Tuning a nanobody against a TerB family protein

The target was a TerB family tellurite resistance protein from Bacteroidales, possibly a single domain of it. The site lay near its C-terminus, where helices and a short, charged loop presented a mixture of hydrophobic and polar side chains.

Target sequence: MLTQNQKIAFTSILIEMANADGLIDARECVAVKKILSSLGVDNETFLLAREIPLPLAIDVMENASTEGKIFLAKKLVEVIDADEKVADTEIALLNAVAHRLKIDSYFK

Starting nanobody: QVQLVESVGGLVQPGDSLRLSCAASGPIFSRISFAWFRQVPGKEREFVSHITSDGSTDYADSVEGRFTISRDSAKRTVYLQMNTLAPEDTAAYYCAASGRKYRFERSASPFRSWGQGTLVTVSS

Backbone model:
């Protein structure tokens, strides 16, 4: 369960994950598109999410429920698992999210 | 990048066994691959072993049958069990990590994260 502001922040983090190495893998792109569609993210929400700096998006997600944070963790893993390779920038982003949201133990 | 910390190595006799461990930080452990390399001073870093994210293993010819690489996701730790050690196994041992999940890699370049190294000495 995410508020509208949290949905925007969530989308921003997913976009950052997909663009993390500057090389967009088609499987990751499909995974992200599928996730955003399932959340009902419309074009307006997507455009807003593109403008939000990553630190602000993480700050917004810090206020999410535990369930919301775990949902983000699961979706980030789905994006990472879509490809045969994990980029260094994806590792860094996942590390930052896990630390800031205090959900590291959930990524076992 | 993944922070990697090797266990303390040791001074052992020929024929002895020693187990190295490599603790990996962060949430990505189960989704990346790990390797051990070794280096004798004055020589190039040499491939020892590689374990993929799904547990498949590869070994340099010089260690196959004597060394075993393994991983434990609950502990976020990679191991190198070294049996039947010989003086030619004396080296600094390094663990390394790569975002390439399933393909075996014997060269160092795909490995973007490295431990500080730990010395294993087998007396001659």
């Amino acid at each position: 369960m995410l508020t509208q502001n949290q949905k925007i922040a969530f989308t921003s983090i997913l976009i950052e994950m997909a663009n993390a190495d500057g090389l967009i893998d088609a499987r990751e792109c499909v995974a992200v598109k599928k996730i955003l569609s399932s959340l009902g993210v419309d074009n307006e929400t997507f455009l807003l999410a593109r403008e939000i700096p990553l630190p602000l998006a993480i700050d917004v997600m810090e206020n999410a429920s535990t369930e919301g944070k775990i949902f983000l963790a699961k979706k980030l893993v789905e994006v990472i698992d879509a490809d045969e390779k994990v980029a260094d920038t994806e590792i860094a982003l996942l590390n930052a999210v896990a630390h800031r949201l205090k959900i590291d133990s959930y990524f076992k | 990048q993944v922070q990697l910390v090797e266990s303390v190595g040791g001074l052992v006799q020929p024929g002895d066994s020693l187990r190295l461990s490599c603790a990996a930080s962060g949430p990505i452990f189960s989704r990346i691959s790990f390797a051990w390399f070794r280096q004798v001073p004055g020589k190039e870093r040499e491939f020892v072993s590689h374990i993929t994210s799904d547990g498949s293993t590869d070994y340099a010819d010089s260690v196959e049958g004597r060394f075993t690489i393994s991983r434990d996701s609950a502990k976020r730790t990679v191991y190198l069990q070294m049996n039947t050690l010989a003086p030619e196994d004396t080296a600094a041992y390094y663990c390394a990590a790569s975002g390439r999940k399933y393909r075996f890699e014997r060269s160092a370049s795909p490995f973007r994260s490295w431990g500080q190294g730990t010395l294993v000495t087998v007396s001659s």

All structures and binding changes described here were computed, not observed in experiments. Residues are numbered sequentially along each chain, without an antibody numbering scheme. Every replacement was in the nanobody, and each design was compared with the parent sequence, the best one up to that point.

1. I28L came out behind in the prediction. In CDR1, I28 had packed against the target's I80, V86, I91 and L94, whereas the leucine design could not be placed with confidence. Leucine is just as hydrophobic but branches farther from the backbone, so shape probably mattered.

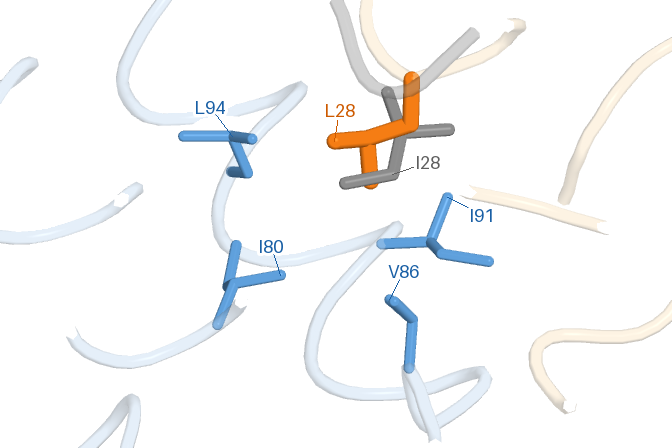
I28L beside target I80, V86, I91 and L94, with the old side chain gray, the new one orange and the target's residues blue. The close-ups each come from a single predicted structure, whose polar contacts are dashed; only those that persist from model to model count as bonds in the text.

2. P27V/I28R/R100K was a poorer predicted binder, with no reliable pose. P27 in CDR1 had rested on target L94, N95, A98 and F107, while R100 in CDR3 only grazed target E84 and K85. A charge at the hydrophobic position 28 was a plausible liability, though its effect was not isolated.

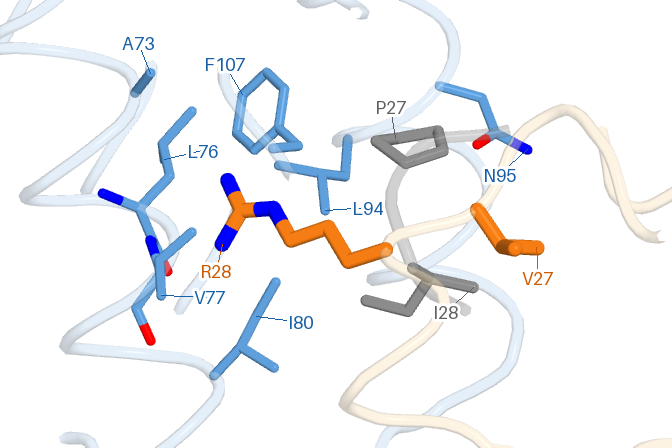
P27V and I28R overlaid on the parent's pose, near target I80, L94, N95 and F107.

3. I28K/S30R/K101R was predicted to diminish binding, and its placement was uncertain. Besides putting a charge at position 28, it changed CDR1's S30, which barely reached target K108, and CDR3's K101, which had hydrogen-bonded to the backbone of target I80, D83 and E84. Arginine's broader tip may have fitted that loop less well.

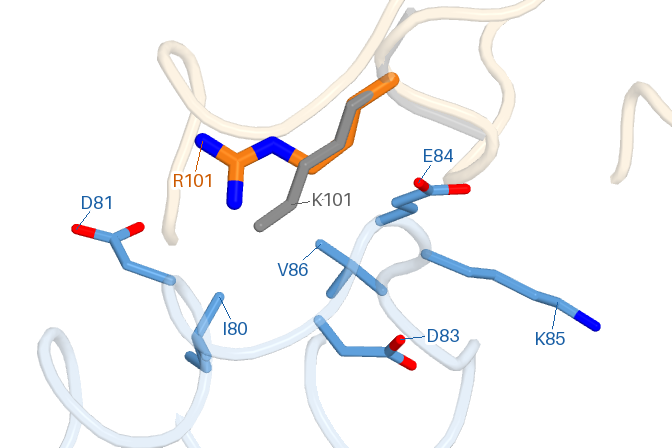
K101R overlaid on the parent's pose, near target I80, D81, D83 and E84.

4. With I28L/R31H/R112S, the modelled interface deteriorated and no dependable pose emerged. Two salt-bridging arginines were removed: R31 in CDR1 had paired with target D81, and R112 in CDR3 with target D88. Since I28L had been unfavorable alone, their share of the loss was unclear.

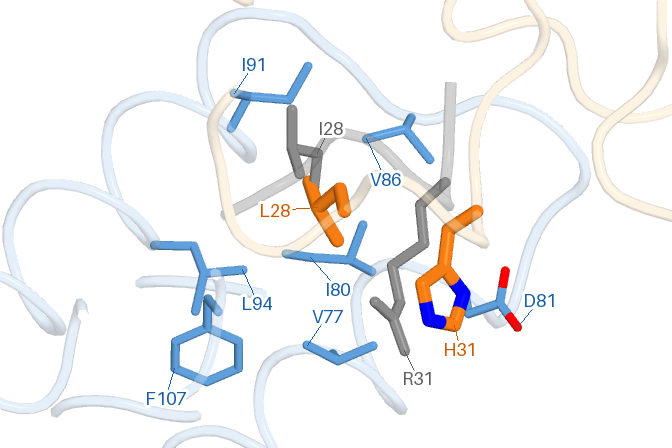
I28L and R31H near target V77, I80, D81 and L94.

5. R100D was predicted to destabilize the complex. The arginine had hardly touched target E84 and K85, and the aspartate design lacked a trustworthy pose, so the contacts did not explain the result.

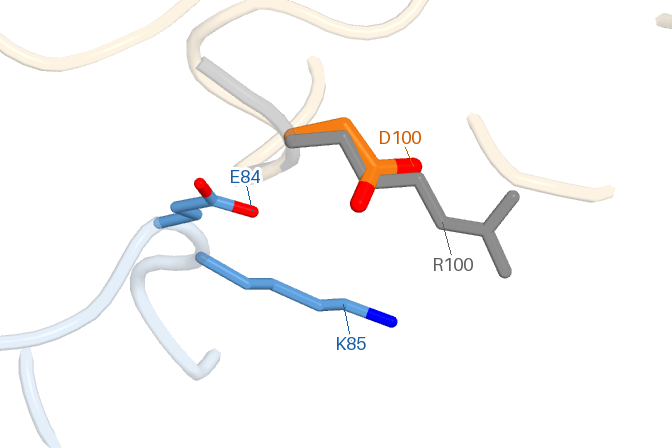
R100D beside target E84 and K85.

6. P27L/R31N/K101Q came out behind in the prediction, without a well-defined binding mode. It replaced the proline lying against the target's helices and neutralized both the partner of target D81 and the lysine engaging the target's loop. Any of these could have been responsible.

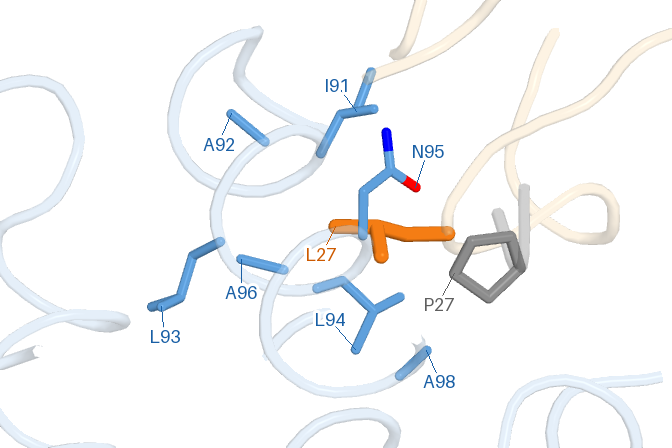
P27L overlaid on the parent's pose, near target L94, N95 and A98.

7. G26F was predicted to boost binding and became the parent sequence. This CDR1 glycine had only brushed target N95 and D104, while phenylalanine packed on target I91. The nanobody's V2 and I28 lost contact with I91, and its P27 with target L94. The ring apparently covered the hydrophobic I91 well enough to outweigh those losses.

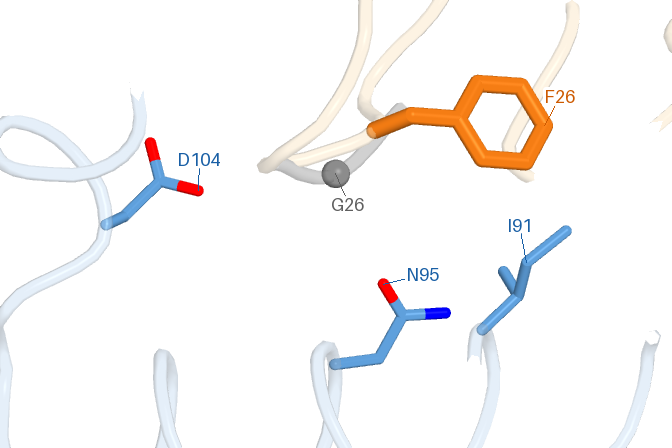
G26F with target I91, N95 and D104.

8. I28L, now alongside F26, was a much poorer predicted binder. Isoleucine had still packed on target I80, V86 and L94, and leucine again left the pose unresolved. The same direction in two backgrounds suggested a preference for isoleucine's shape.

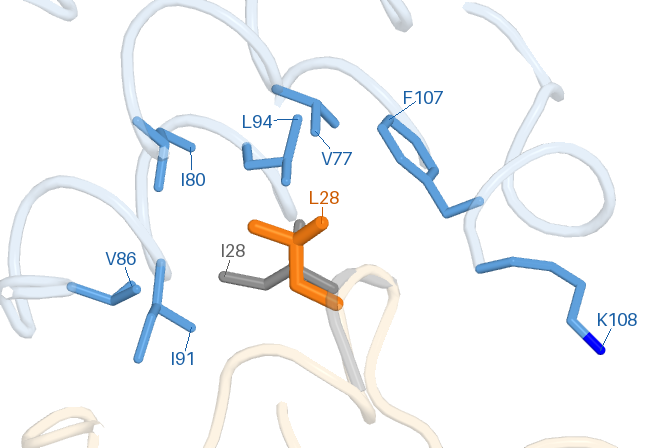
I28L among target I80, V86, L94 and F107.

9. With S30D, the modelled interface improved, and the replacement was carried forward. Serine had hydrogen-bonded to the backbone of target K108. Aspartate scarcely touched that residue, but the nanobody's framework S73 gained hydrogen bonds to it. The benefit may have come from this rearrangement or from longer-range attraction to the lysine.

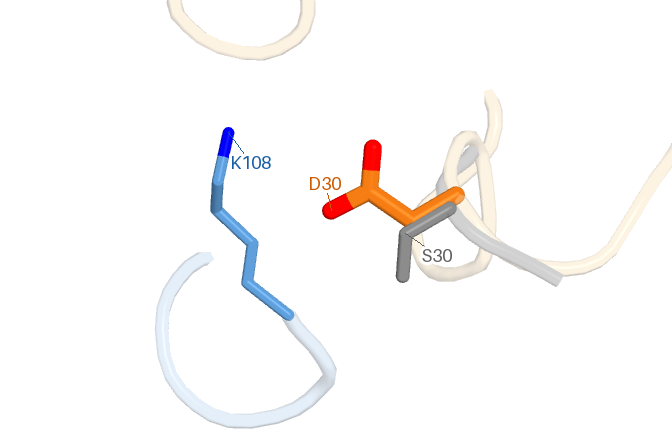
S30D beside target K108.

10. R100D, on the parent sequence carrying F26 and D30, came out ahead in the prediction and was kept. Here R100 had pressed against target K85, bringing two positive charges together. Aspartate preserved the packing and presumably relieved the repulsion, although the nanobody's S73 lost one hydrogen bond to target K108. In design 5, the arginine had barely reached K85, which may explain the opposite outcome.

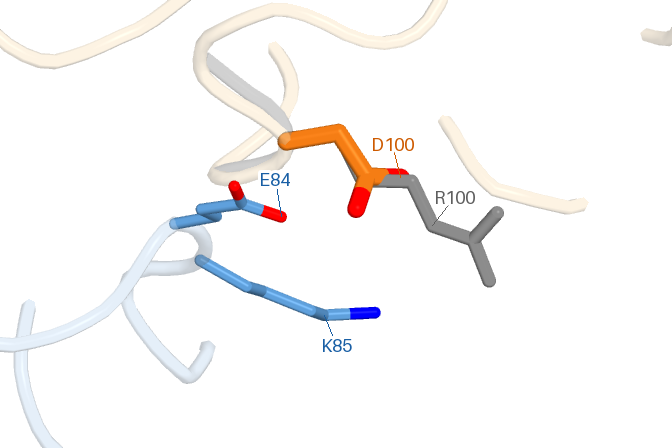
R100D with target E84 and K85.

11. I32L/F104P/R112S was a better predicted binder and became the parent sequence. In CDR1, L32 packed on target I91, which I32 had by then only skimmed. S112 hydrogen-bonded to target D88 in place of the arginine's salt bridge and packing. CDR3 position 104 made no steady contact before or after, and the nanobody's R31 lost its packing on target V77. Better coverage of I91 may have helped, but no replacement could be credited separately.

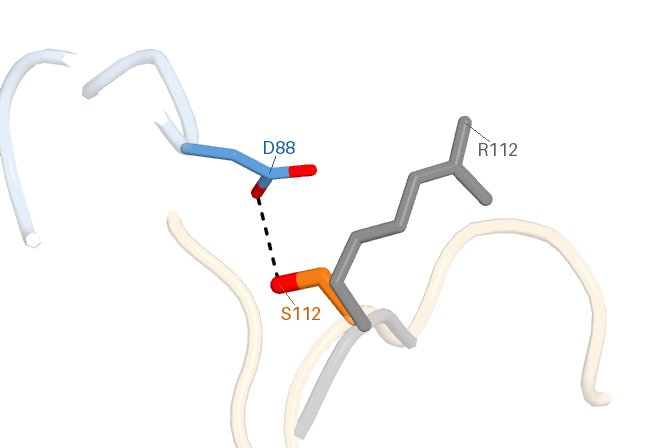
R112S beside target D88.

12. S107G was predicted to destabilize the complex severely, leaving no credible pose. This CDR3 serine had no lasting contact with the target, so the contacts offered no explanation. Glycine's flexibility might have unsettled the loop.

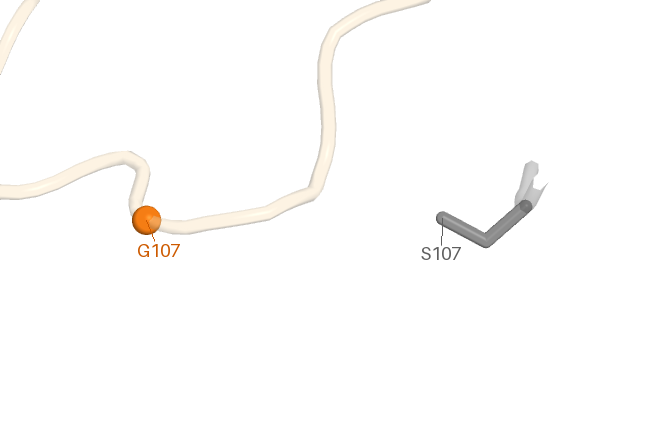
S107G overlaid on the parent's pose, with no target residue near enough to draw.

13. R31M fell far behind in the prediction and could not be positioned reliably. R31 had packed on target I80, formed a salt bridge with D81 and hydrogen-bonded to the backbone of F107. Methionine offered a long chain for packing, but could replace neither polar interaction.

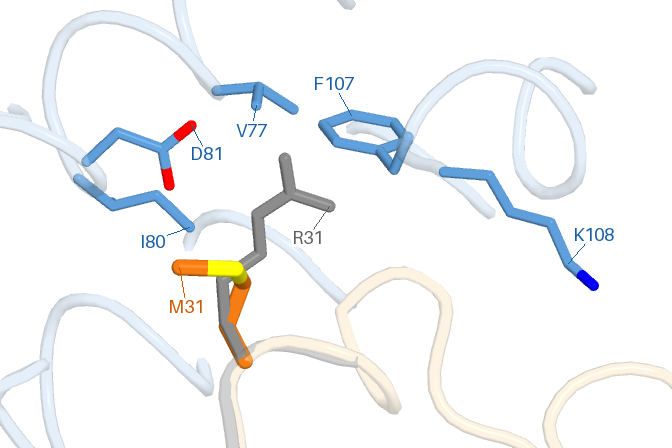
R31M overlaid on the parent's pose, near target I80, D81 and F107.

14. P27L/D100L/K101N was predicted to diminish binding sharply, and its pose was indeterminate. P27 had packed on target N95, A98, D104 and F107, and D100 on target K85. K101 had by now added a salt bridge with target D81 to its backbone bonds. A short, neutral asparagine was unlikely to reproduce that network, though the three effects could not be separated.

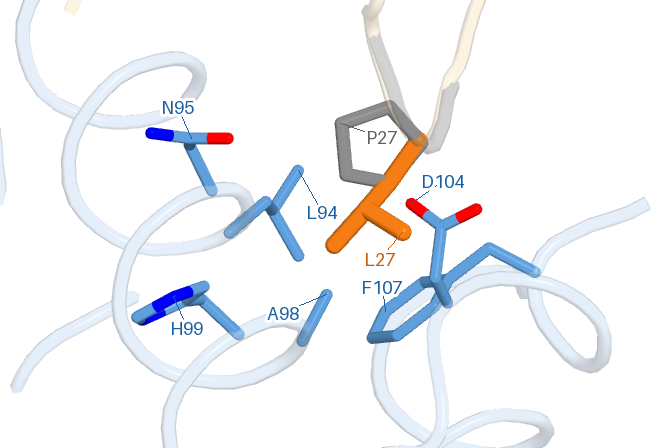
P27L overlaid on the parent's pose, near target N95, A98, D104 and F107.

15. With I28L/L32F/Y102L, the modelled interface deteriorated greatly and no convincing arrangement was found. I28 had packed on target I80, L94 and F107, L32 on target I91, and CDR3's Y102 on target E84. I28L alone might have accounted for the loss, so little was learned about the other two.

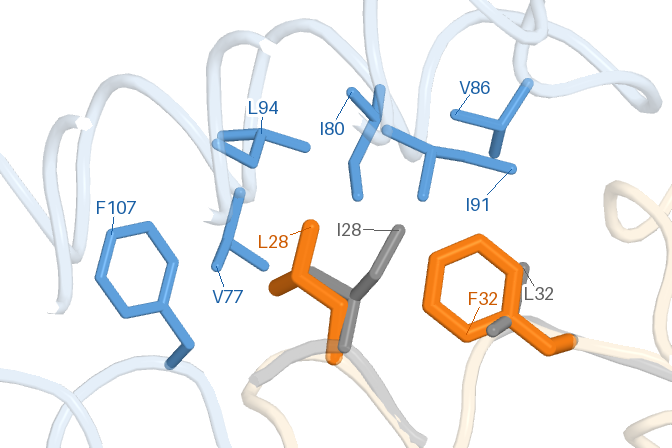
I28L and L32F overlaid on the parent's pose, near target I80, I91, L94 and F107.

16. R31F was a far poorer predicted binder, with no settled pose. Like methionine, the aromatic ring had neither a charge for target D81 nor a hydrogen-bond donor for the backbone of target F107. Hydrophobic bulk seemed no substitute for them.

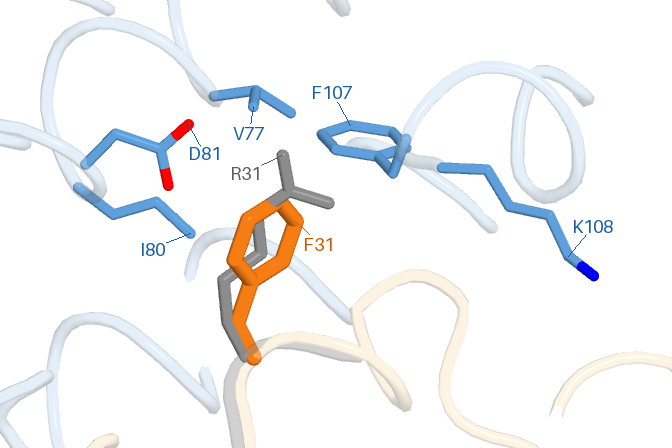
R31F overlaid on the parent's pose, near target I80, D81 and F107.

17. R31K came out far behind in the prediction. Lysine packed on target D81 and kept the salt bridge, but lost the packing on target I80 and the hydrogen bond to F107. Charge alone thus appeared insufficient, probably because arginine's longer reach and branched tip could serve several partners at once.

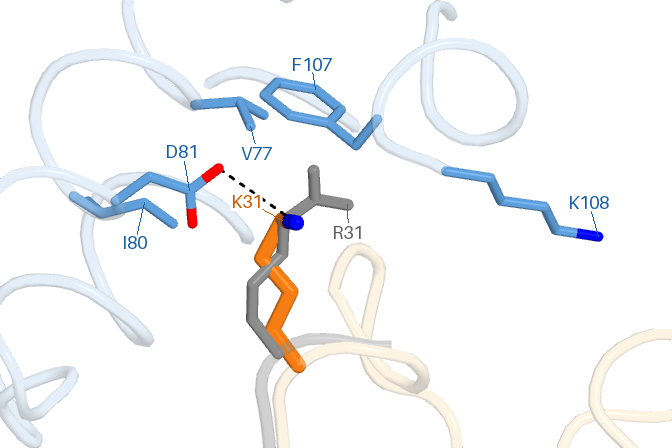
R31K near target I80, D81 and F107.

Design 11, carrying G26F/S30D/I32L/R100D/F104P/R112S, was the best overall. It was a far better predicted binder than the starting nanobody, and its interface was modelled with confidence.

Final nanobody: QVQLVESVGGLVQPGDSLRLSCAASFPIFDRLSFAWFRQVPGKEREFVSHITSDGSTDYADSVEGRFTISRDSAKRTVYLQMNTLAPEDTAAYYCAASGDKYRPERSASPFSSWGQGTLVTVSS

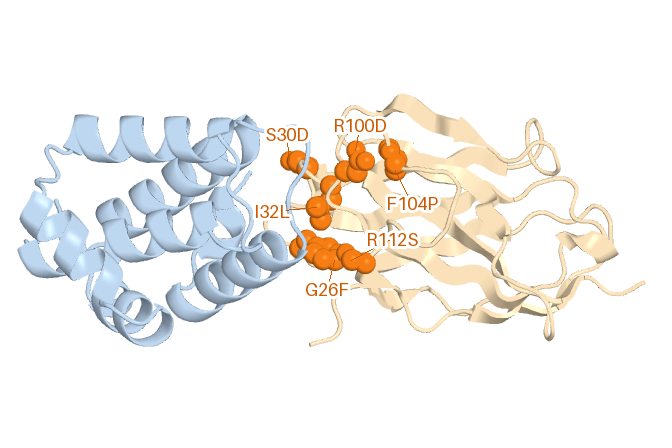
The final complex, with the target pale blue, the nanobody pale orange and the side chains that differ from the start as orange spheres.

The predictions favored a binder that covered the target's hydrophobic patch with well-fitted CDR1 side chains: phenylalanine at 26 on I91, and isoleucine at 28 on I80, L94 and F107. Leucine at 32 added packing on I91, and proline at 27 lay against the helices, though neither position was changed alone.

Around that patch, the favored design used R31 to link target D81 and F107, and K101 to engage D81 and the loop backbone. Its framework R76 paired with target D104, its G99 bonded to the backbone of target V86, and a serine at 112 sufficed for target D88. Aspartate was preferred at 30, and at 100 once that position lay against target K85.

The predictions argued against leucine at 28, methionine, phenylalanine or even lysine at 31, and glycine at 107. Conservative replacements were not necessarily safe, and the value of a replacement could depend on the sequence around it.